# Side-chain replacements in a minibinder against an archaeal VapC9 protein

The target was a VapC9 PIN-like domain-containing protein from a Candidatus Woesearchaeota archaeon. Its site comprised a helical face and neighbouring loops.

Target sequence: MKQIFLDTNFLLLPGQYALNIIDEIERILHEKYLLLVLDETMTEIKKIVEEQKGLHKTAARLALEIIKKNGIQIKDTSLLQERKNTHHVDDLLFAIAHAQPFHTMIATQDKQLRERLKKRGVPCIVMKGKTHLEIM

Starting 67-residue minibinder: SEEAIAIAFLIALKSGNSTWYLYVFARLLKEDLKKLKKKGKGKTEETKAIEKVLKAVKKVLKKFKKN

Folding the sequences together gives this model.
């Protein structure tokens, strides 16, 4: 079963581009999967809701609704944060994917994270053309 | 973001994707507009951007109600 981790910028896409990321993941995945977010990803989204204004804030509020509606699981990273001495979401995602490269996919818009993951053979889900998702 | 909504509308019409999140998004945008207008911020760039996006989302939702 694949574990698909969604990062903050990916979860903002429905509010930024009206893209139904849940339906799109279902369309492109041909195997059983589980959707997850990191505890630190939840912290990032909540911080946007608390500190940002306008459409960025609204997109973050929509992201929280999507996570709740679709039963997306929250992964506790407290032990991993201690072992790696980091709270940075990209480093935590990389560490998880590196430990389980054949069972992990990362949904992200971050080119640098995508390049790191590609070098390790970890597939990524990305938005293409502001219109759809692809596996890279 | 108005362009992005229009593009998503075309995709949703062709793919049959669920639009529930657009109804939620419209609700959140309306709540934000109410709060900004109560605070006397009805003419700010923030408010204008939210109004523009809400109008686009409502237009998309009307198209889906016909289908």
């Amino acid at each position: 079963m694949k574990q698909i981790f969604l990062d903050t910028n990916f979860l903002l896409l429905p509010g930024q581009y009206a893209l139904n990321i849940i339906d799109e993941i279902e369309r492109i995945l041909h195997e059983k999967y589980l959707l997850l977010v990191l505890d630190e990803t939840m912290t990032e989204i909540k911080k946007i809701v608390e500190e940002q204004k306008g459409l960025h804030k609204t997109a973050a509020r929509l992201a929280l609704e999507i996570i709740k509606k679709n039963g997306i699981q929250i992964k506790d990273t407290s032990l991993l944060q201690e072992r790696k001495n980091t709270h940075h979401v990209d480093d935590l995602l990389f560490a998880i994917a590196h430990a389980q490269p054949f069972h992990t996919m990362i949904a992200t818009q971050d080119k640098q994270l995508r390049e790191r993951l590609k070098k390790r053979g970890v597939p990524c889900i990305v938005m293409k053309g502001k219109t759809h998702l692809e596996i890279m | 973001s108005e362009e992005a909504i229009a593009i998503a509308f075309l995709i949703a019409l062709k793919s049959g994707n669920s639009t529930w999140y657009l109804y939620v998004f419209a609700r959140l945008l309306k709540e934000d507009l109410k709060k900004l207008k109560k605070k006397g911020k009805g003419k700010t760039e923030e408010t204008k951007a939210i109004e523009k996006v809400l109008k686009a989302v409502k237009k998309v939702l009307k198209k889906f109600k016909k289908n």

The binder's second helix initially lay across target Thr58, Leu62 and Ile66, forming salt bridges with Arg61 and Glu65. Its third helix met target Gly54 and Leu55, and its first reached Thr131. All structures and binding changes were computed, not measured in the laboratory. Each mutant was compared with its parent, the best design up to that point.

## Leucine 22 to isoleucine, phenylalanine 25 to leucine, valine 53 to isoleucine

This form of the binder was predicted to grip the target far less tightly. In the parent, Phe25 rested against target Gly15, Thr58 and Leu62, Val53 met target Leu55, and Leu22 had no persistent partner. The mutant could not be placed reliably, possibly because leucine filled less of the ring's space.

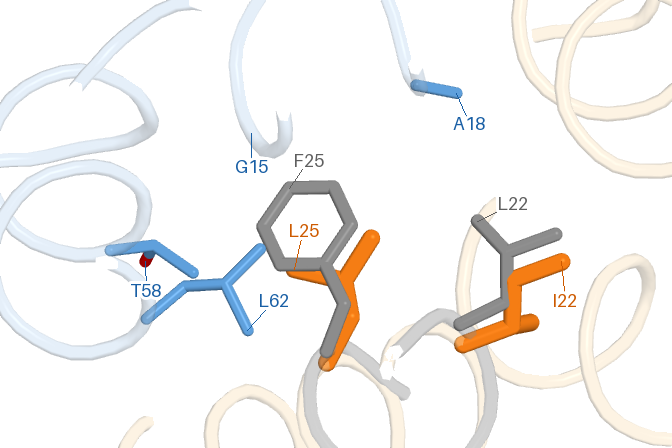
Phenylalanine 25 to leucine and leucine 22 to isoleucine (old side chains gray, new orange), near target Gly15, Ala18, Thr58 and Leu62 (blue). Each close-up shows one of several predicted models, with close polar atoms joined by dashes; the text goes by what most predictions agree on, which may be fewer bonds.

## Phenylalanine 25 to histidine, leucine 28 to methionine

Relative to the parent, these replacements made the predicted interaction weaker. Both original residues, a helical turn apart, had covered target Leu62. No dependable pose emerged, but polar histidine may have suited that nonpolar surface poorly.

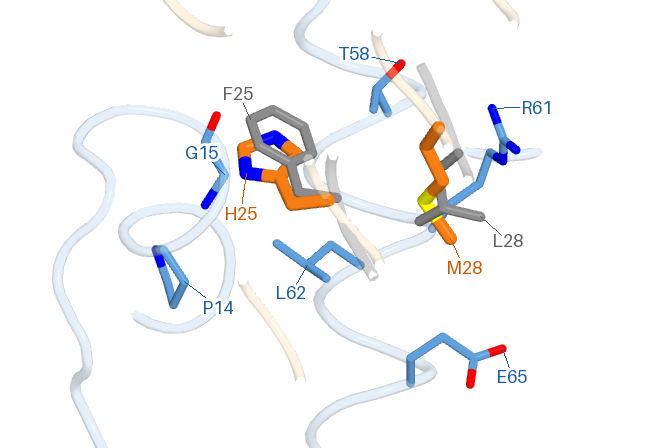
Phenylalanine 25 to histidine and leucine 28 to methionine, near target Gly15, Arg61 and Leu62.

## Isoleucine 11 to aspartate, arginine 27 to glutamate, glutamate 31 to proline

Computed binding strength was far lower than for the parent. Binder Ile11 had grazed target Thr131, while Arg27 and Glu31 had paired with target Glu65 and Arg61, respectively. The new arrangement was uncertain; charge reversal probably repelled Glu65, and proline would remove a salt bridge and could distort the second helix.

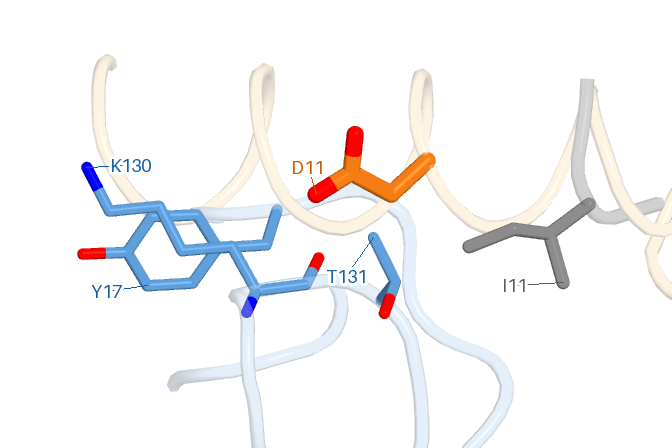
Isoleucine 11 to aspartate, overlaid on the parent's pose near target Tyr17, Lys130 and Thr131.

## Alanine 4 to leucine, serine 18 to aspartate

This mutant was predicted to grip about as tightly as the parent, which was retained. Leu4 only brushed target Lys130. Asp18, starting the second helix, made backbone hydrogen bonds to target Asn20 and Asp23, which serine had scarcely reached. Repulsion from Asp23 may have cancelled that gain.

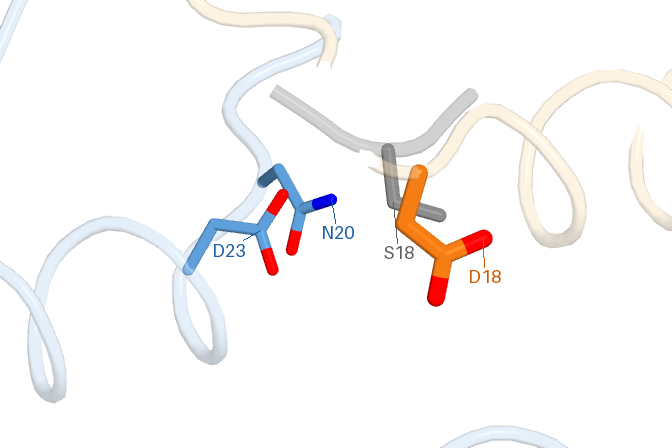
Serine 18 to aspartate, beside target Asn20 and Asp23.

## Glutamate 2 to glutamine, tyrosine 21 to glutamine, leucine 28 to isoleucine, valine 57 to isoleucine

Together, these replacements weakened the modelled interaction and left the pose unresolved. Binder Glu2 and Val57 had lacked stable contacts, whereas Leu28 had met target Arg61 and Leu62. Tyr21 had hydrogen-bonded to the target's Ala18 backbone and lain against Asn20 and Leu62, making its loss a plausible cause.

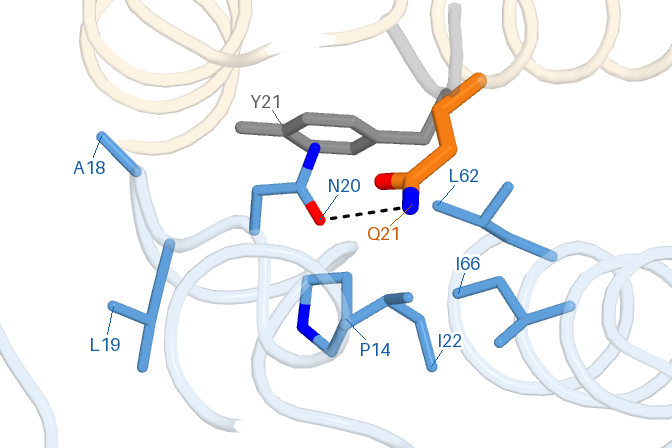
Tyrosine 21 to glutamine, near target Ala18, Asn20 and Leu62.

## Phenylalanine 9 to tyrosine, phenylalanine 25 to tyrosine, leucine 28 to isoleucine

Predicted binding strength was higher, and this mutant became the parent. Tyr25 kept the ring's packing and added hydrogen bonds to target Thr58 and the Gly15 backbone, although binder Asp32 lost its own bond to Thr58. Ile28 extended its packing to Thr58, while Tyr9 stayed clear of the target. The hydroxyl at position 25 offered a likely explanation but was not tested alone.

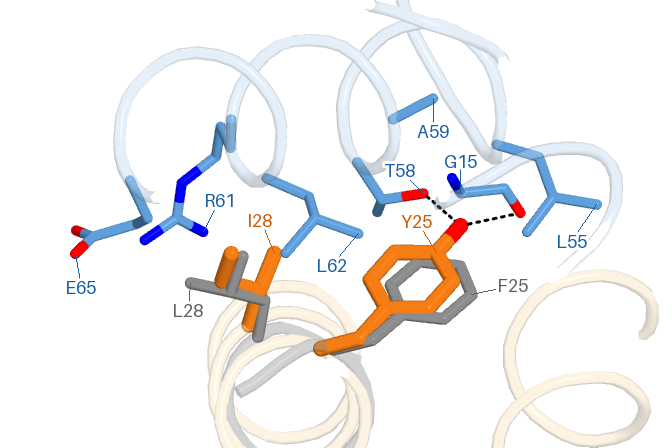
Phenylalanine 25 to tyrosine and leucine 28 to isoleucine, near target Gly15, Thr58, Arg61 and Leu62.

## Serine 15 to valine, leucine 22 to valine, aspartate 32 to isoleucine

This form was expected to hold the target far less tightly, and no reliable complex emerged. Binder Ser15 and Leu22 had made only glancing contacts, but Asp32 had touched target Thr58 and paired with Arg61. Isoleucine cannot form that salt bridge, which may have contributed.

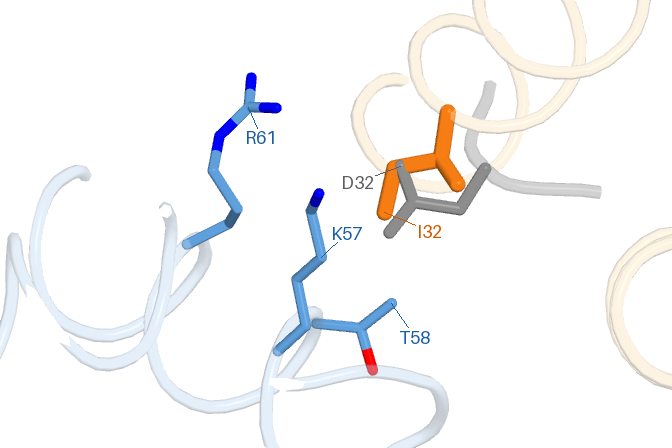
Aspartate 32 to isoleucine, near target Lys57, Thr58 and Arg61.

## Isoleucine 7 to glutamine, isoleucine 28 to tyrosine

These replacements made the computed interaction far weaker. Binder Ile7 had leaned on target Lys130, and Ile28 had fitted among target Thr58, Arg61 and Leu62. The mutant's placement was uncertain, but tyrosine may have been too bulky for a space that accepted leucine and isoleucine.

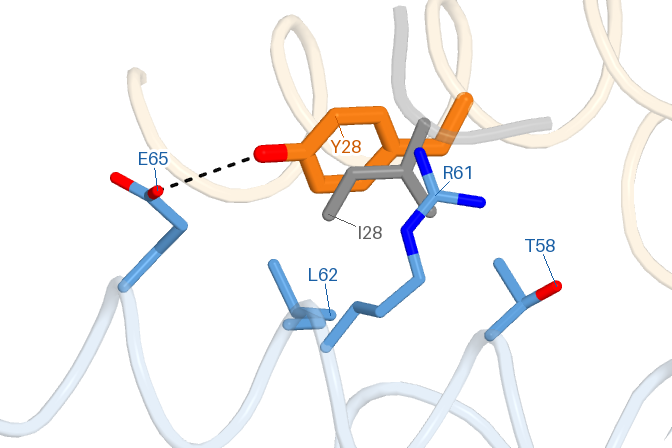
Isoleucine 28 to tyrosine, near target Thr58, Arg61 and Leu62.

## Isoleucine 5 to arginine, serine 15 to arginine, glutamate 46 to aspartate, valine 53 to methionine

Modelled binding strength exceeded the parent's, and all four replacements were carried forward. In the binder's loop, Arg15 formed a salt bridge with target Glu24 that serine had lacked, despite also meeting the target's positive Arg27. On the third helix, Asp46 lost a hydrogen bond to the target's Gly54 backbone but lay against Lys53 and Gly54, and Met53 maintained contact with target Leu55. Arg5 had no lasting partner. No single replacement could be credited.

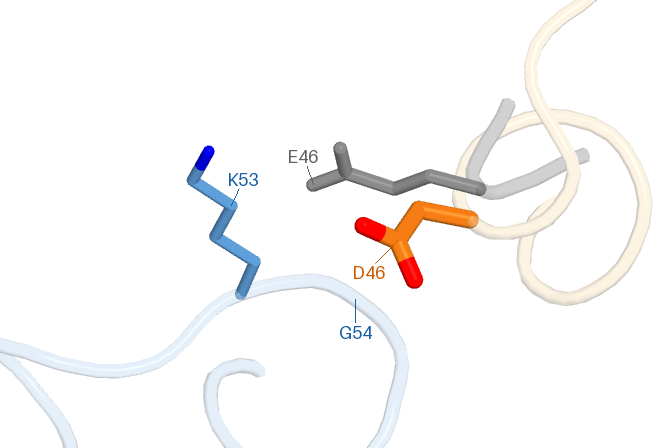
Glutamate 46 to aspartate, beside target Lys53 and Gly54.

## Alanine 8 to glutamate, leucine 22 to methionine, valine 24 to isoleucine, tyrosine 25 to isoleucine

This mutant's predicted grip was far looser, and its pose unresolved. Binder Ala8 had been peripheral, Leu22 had met target Ala18, and Val24 had met target Leu62 and Glu65. Isoleucine at position 25 offered neither tyrosine's ring nor its hydroxyl, a probable contributor to the decline.

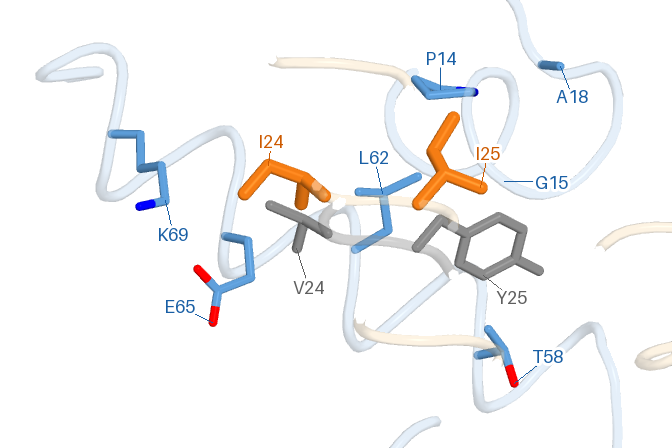
Tyrosine 25 to isoleucine and valine 24 to isoleucine, near target Gly15, Thr58, Leu62 and Glu65.

## Asparagine 17 to aspartate, valine 24 to methionine, tyrosine 25 to alanine, aspartate 46 to asparagine

Relative to the parent, this combination greatly weakened the predicted interaction. Without a trustworthy pose, explanations remained tentative. Alanine probably left a gap over target Gly15, Thr58 and Leu62, while binder Asp17 introduced negative charge where asparagine had touched target Asp23.

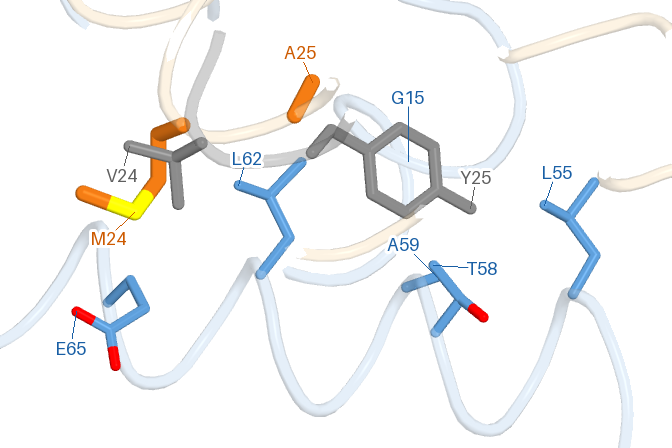
Tyrosine 25 to alanine and valine 24 to methionine, near target Gly15, Thr58, Leu62 and Glu65.

## Isoleucine 7 to histidine, leucine 22 to glutamine, isoleucine 50 to glycine

Computed binding strength fell far below the parent's, with no credible pose. Each helix lost a nonpolar side chain: Ile7 had met target Thr131, Leu22 target Ala18, and Ile50 target Gly54 and Thr58. Flexible glycine may also have destabilized the third helix.

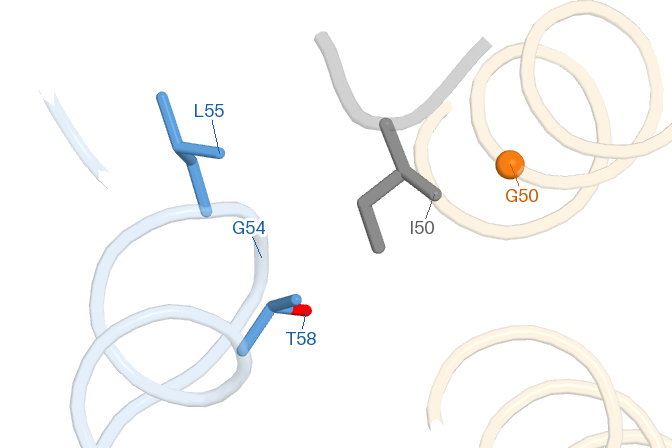
Isoleucine 50 to glycine, near target Gly54, Leu55 and Thr58.

## Alanine 12 to glycine, isoleucine 50 to glutamate

This form was predicted to grip about as tightly as the parent and was not adopted. Binder position 12 remained outside the interface. Glu50 preserved packing against target Gly54 and Thr58, suggesting that a charged side chain could serve there. Binder Asp32 switched its salt bridge from target Arg61 to Lys57, and Arg15 lost its bridge to target Glu24.

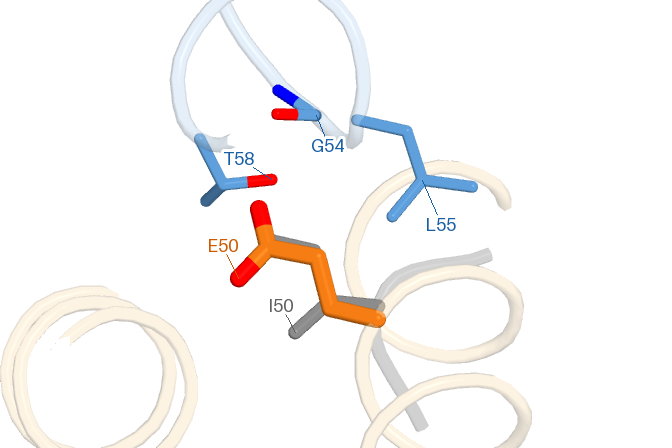
Isoleucine 50 to glutamate, near target Gly54, Leu55 and Thr58.

## Alanine 12 to glycine, serine 18 to asparagine

This pair made the modelled interaction weaker. In this parent, Ser18 hydrogen-bonded to target Asn20 and Asp23 through both backbone and side chain; Asn18 merely rested against Asn20. Gly12 again made no stable contact and had appeared in a neutral mutant, so position 18 seemed the likelier cause.

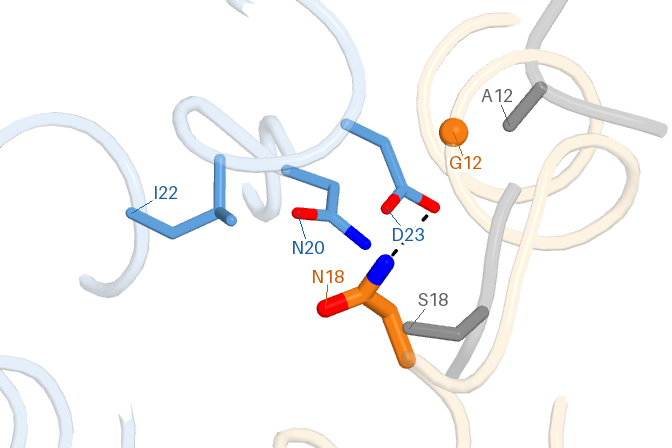
Serine 18 to asparagine and alanine 12 to glycine, with target Asn20, Ile22 and Asp23.

## Glycine 16 to asparagine, serine 18 to asparagine

Predicted binding strength was lower than for the parent. Loop position 16 stayed off the target. Asn18 hydrogen-bonded to target Asp23 but lost serine's other bonds, and binder Asn17 no longer touched Asp23. The backbone bonds, present with serine and the tolerated aspartate but absent from both asparagine mutants, may have mattered most.

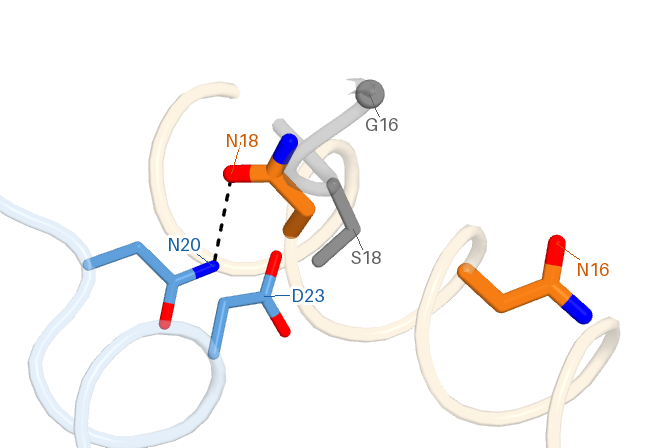
Serine 18 to asparagine and glycine 16 to asparagine, with target Asn20 and Asp23.

## Isoleucine 11 to glutamine, alanine 49 to tryptophan

This mutant was predicted to grip more tightly and was kept. On the third helix, Ala49 had reached only target Leu55, whereas tryptophan's broad ring also covered Gln16 and Tyr17. Gln11 gave up isoleucine's contact with target Thr131. The pose shifted, bringing binder Arg5 onto target Lys130 and Thr131 and Tyr9 onto target Leu19, while Arg15 lost its salt bridge. The added aromatic surface probably helped, although the replacements were not separated.

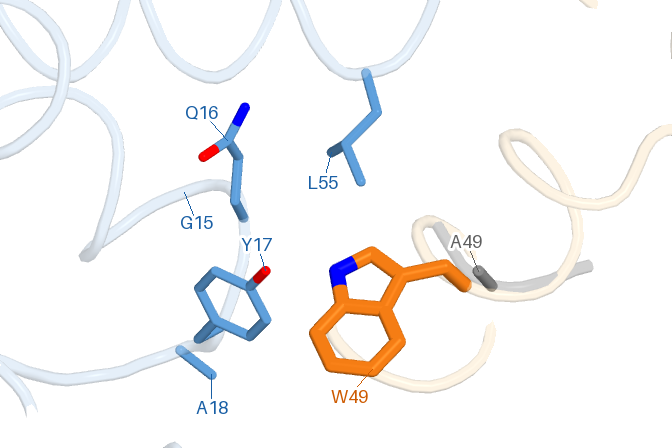
Alanine 49 to tryptophan, with the parent overlaid on the new pose near target Gln16, Tyr17 and Leu55.

## The resulting design and the target's preferences

That mutant was the best overall, with a confidently modelled interface and far stronger predicted binding than the starting design.

Final sequence: SEEARAIAYLQALKRGNSTWYLYVYARILKEDLKKLKKKGKGKTEDTKWIEKMLKAVKKVLKKFKKN

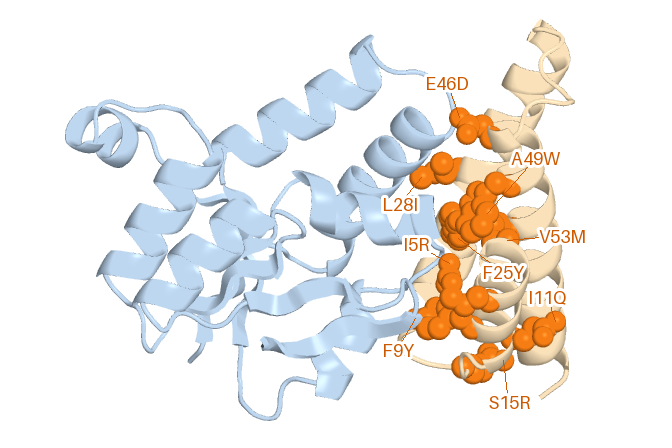
The final complex, with the target pale blue, the binder pale orange and side chains differing from the start as orange spheres.

The predictions favored a second helix with aromatic residues at positions 21 and 25, where tyrosines ultimately hydrogen-bonded to the target's Pro14 and Gly15 backbones. Compact aliphatic residues at 24 and 28 covered target Leu62, and Trp20 lay on target Ile66. Complementary charges bordered this patch, with binder Arg27 facing target Glu65, and Glu31 and Asp32 facing target Arg61. At the edges, the preferred design had a small serine at 18 beside target Asp23 and a large aromatic at 49 over target Gln16, Tyr17 and Leu55.

The predictions disfavored mutants carrying aliphatic residues or histidine at binder position 25, glutamine at 21, tyrosine at 28, asparagine at 18, proline at 31 or glycine at 50, and those replacing the charged residues at 27, 31 or 32. Because every mutant combined several replacements, these assignments remained inferences.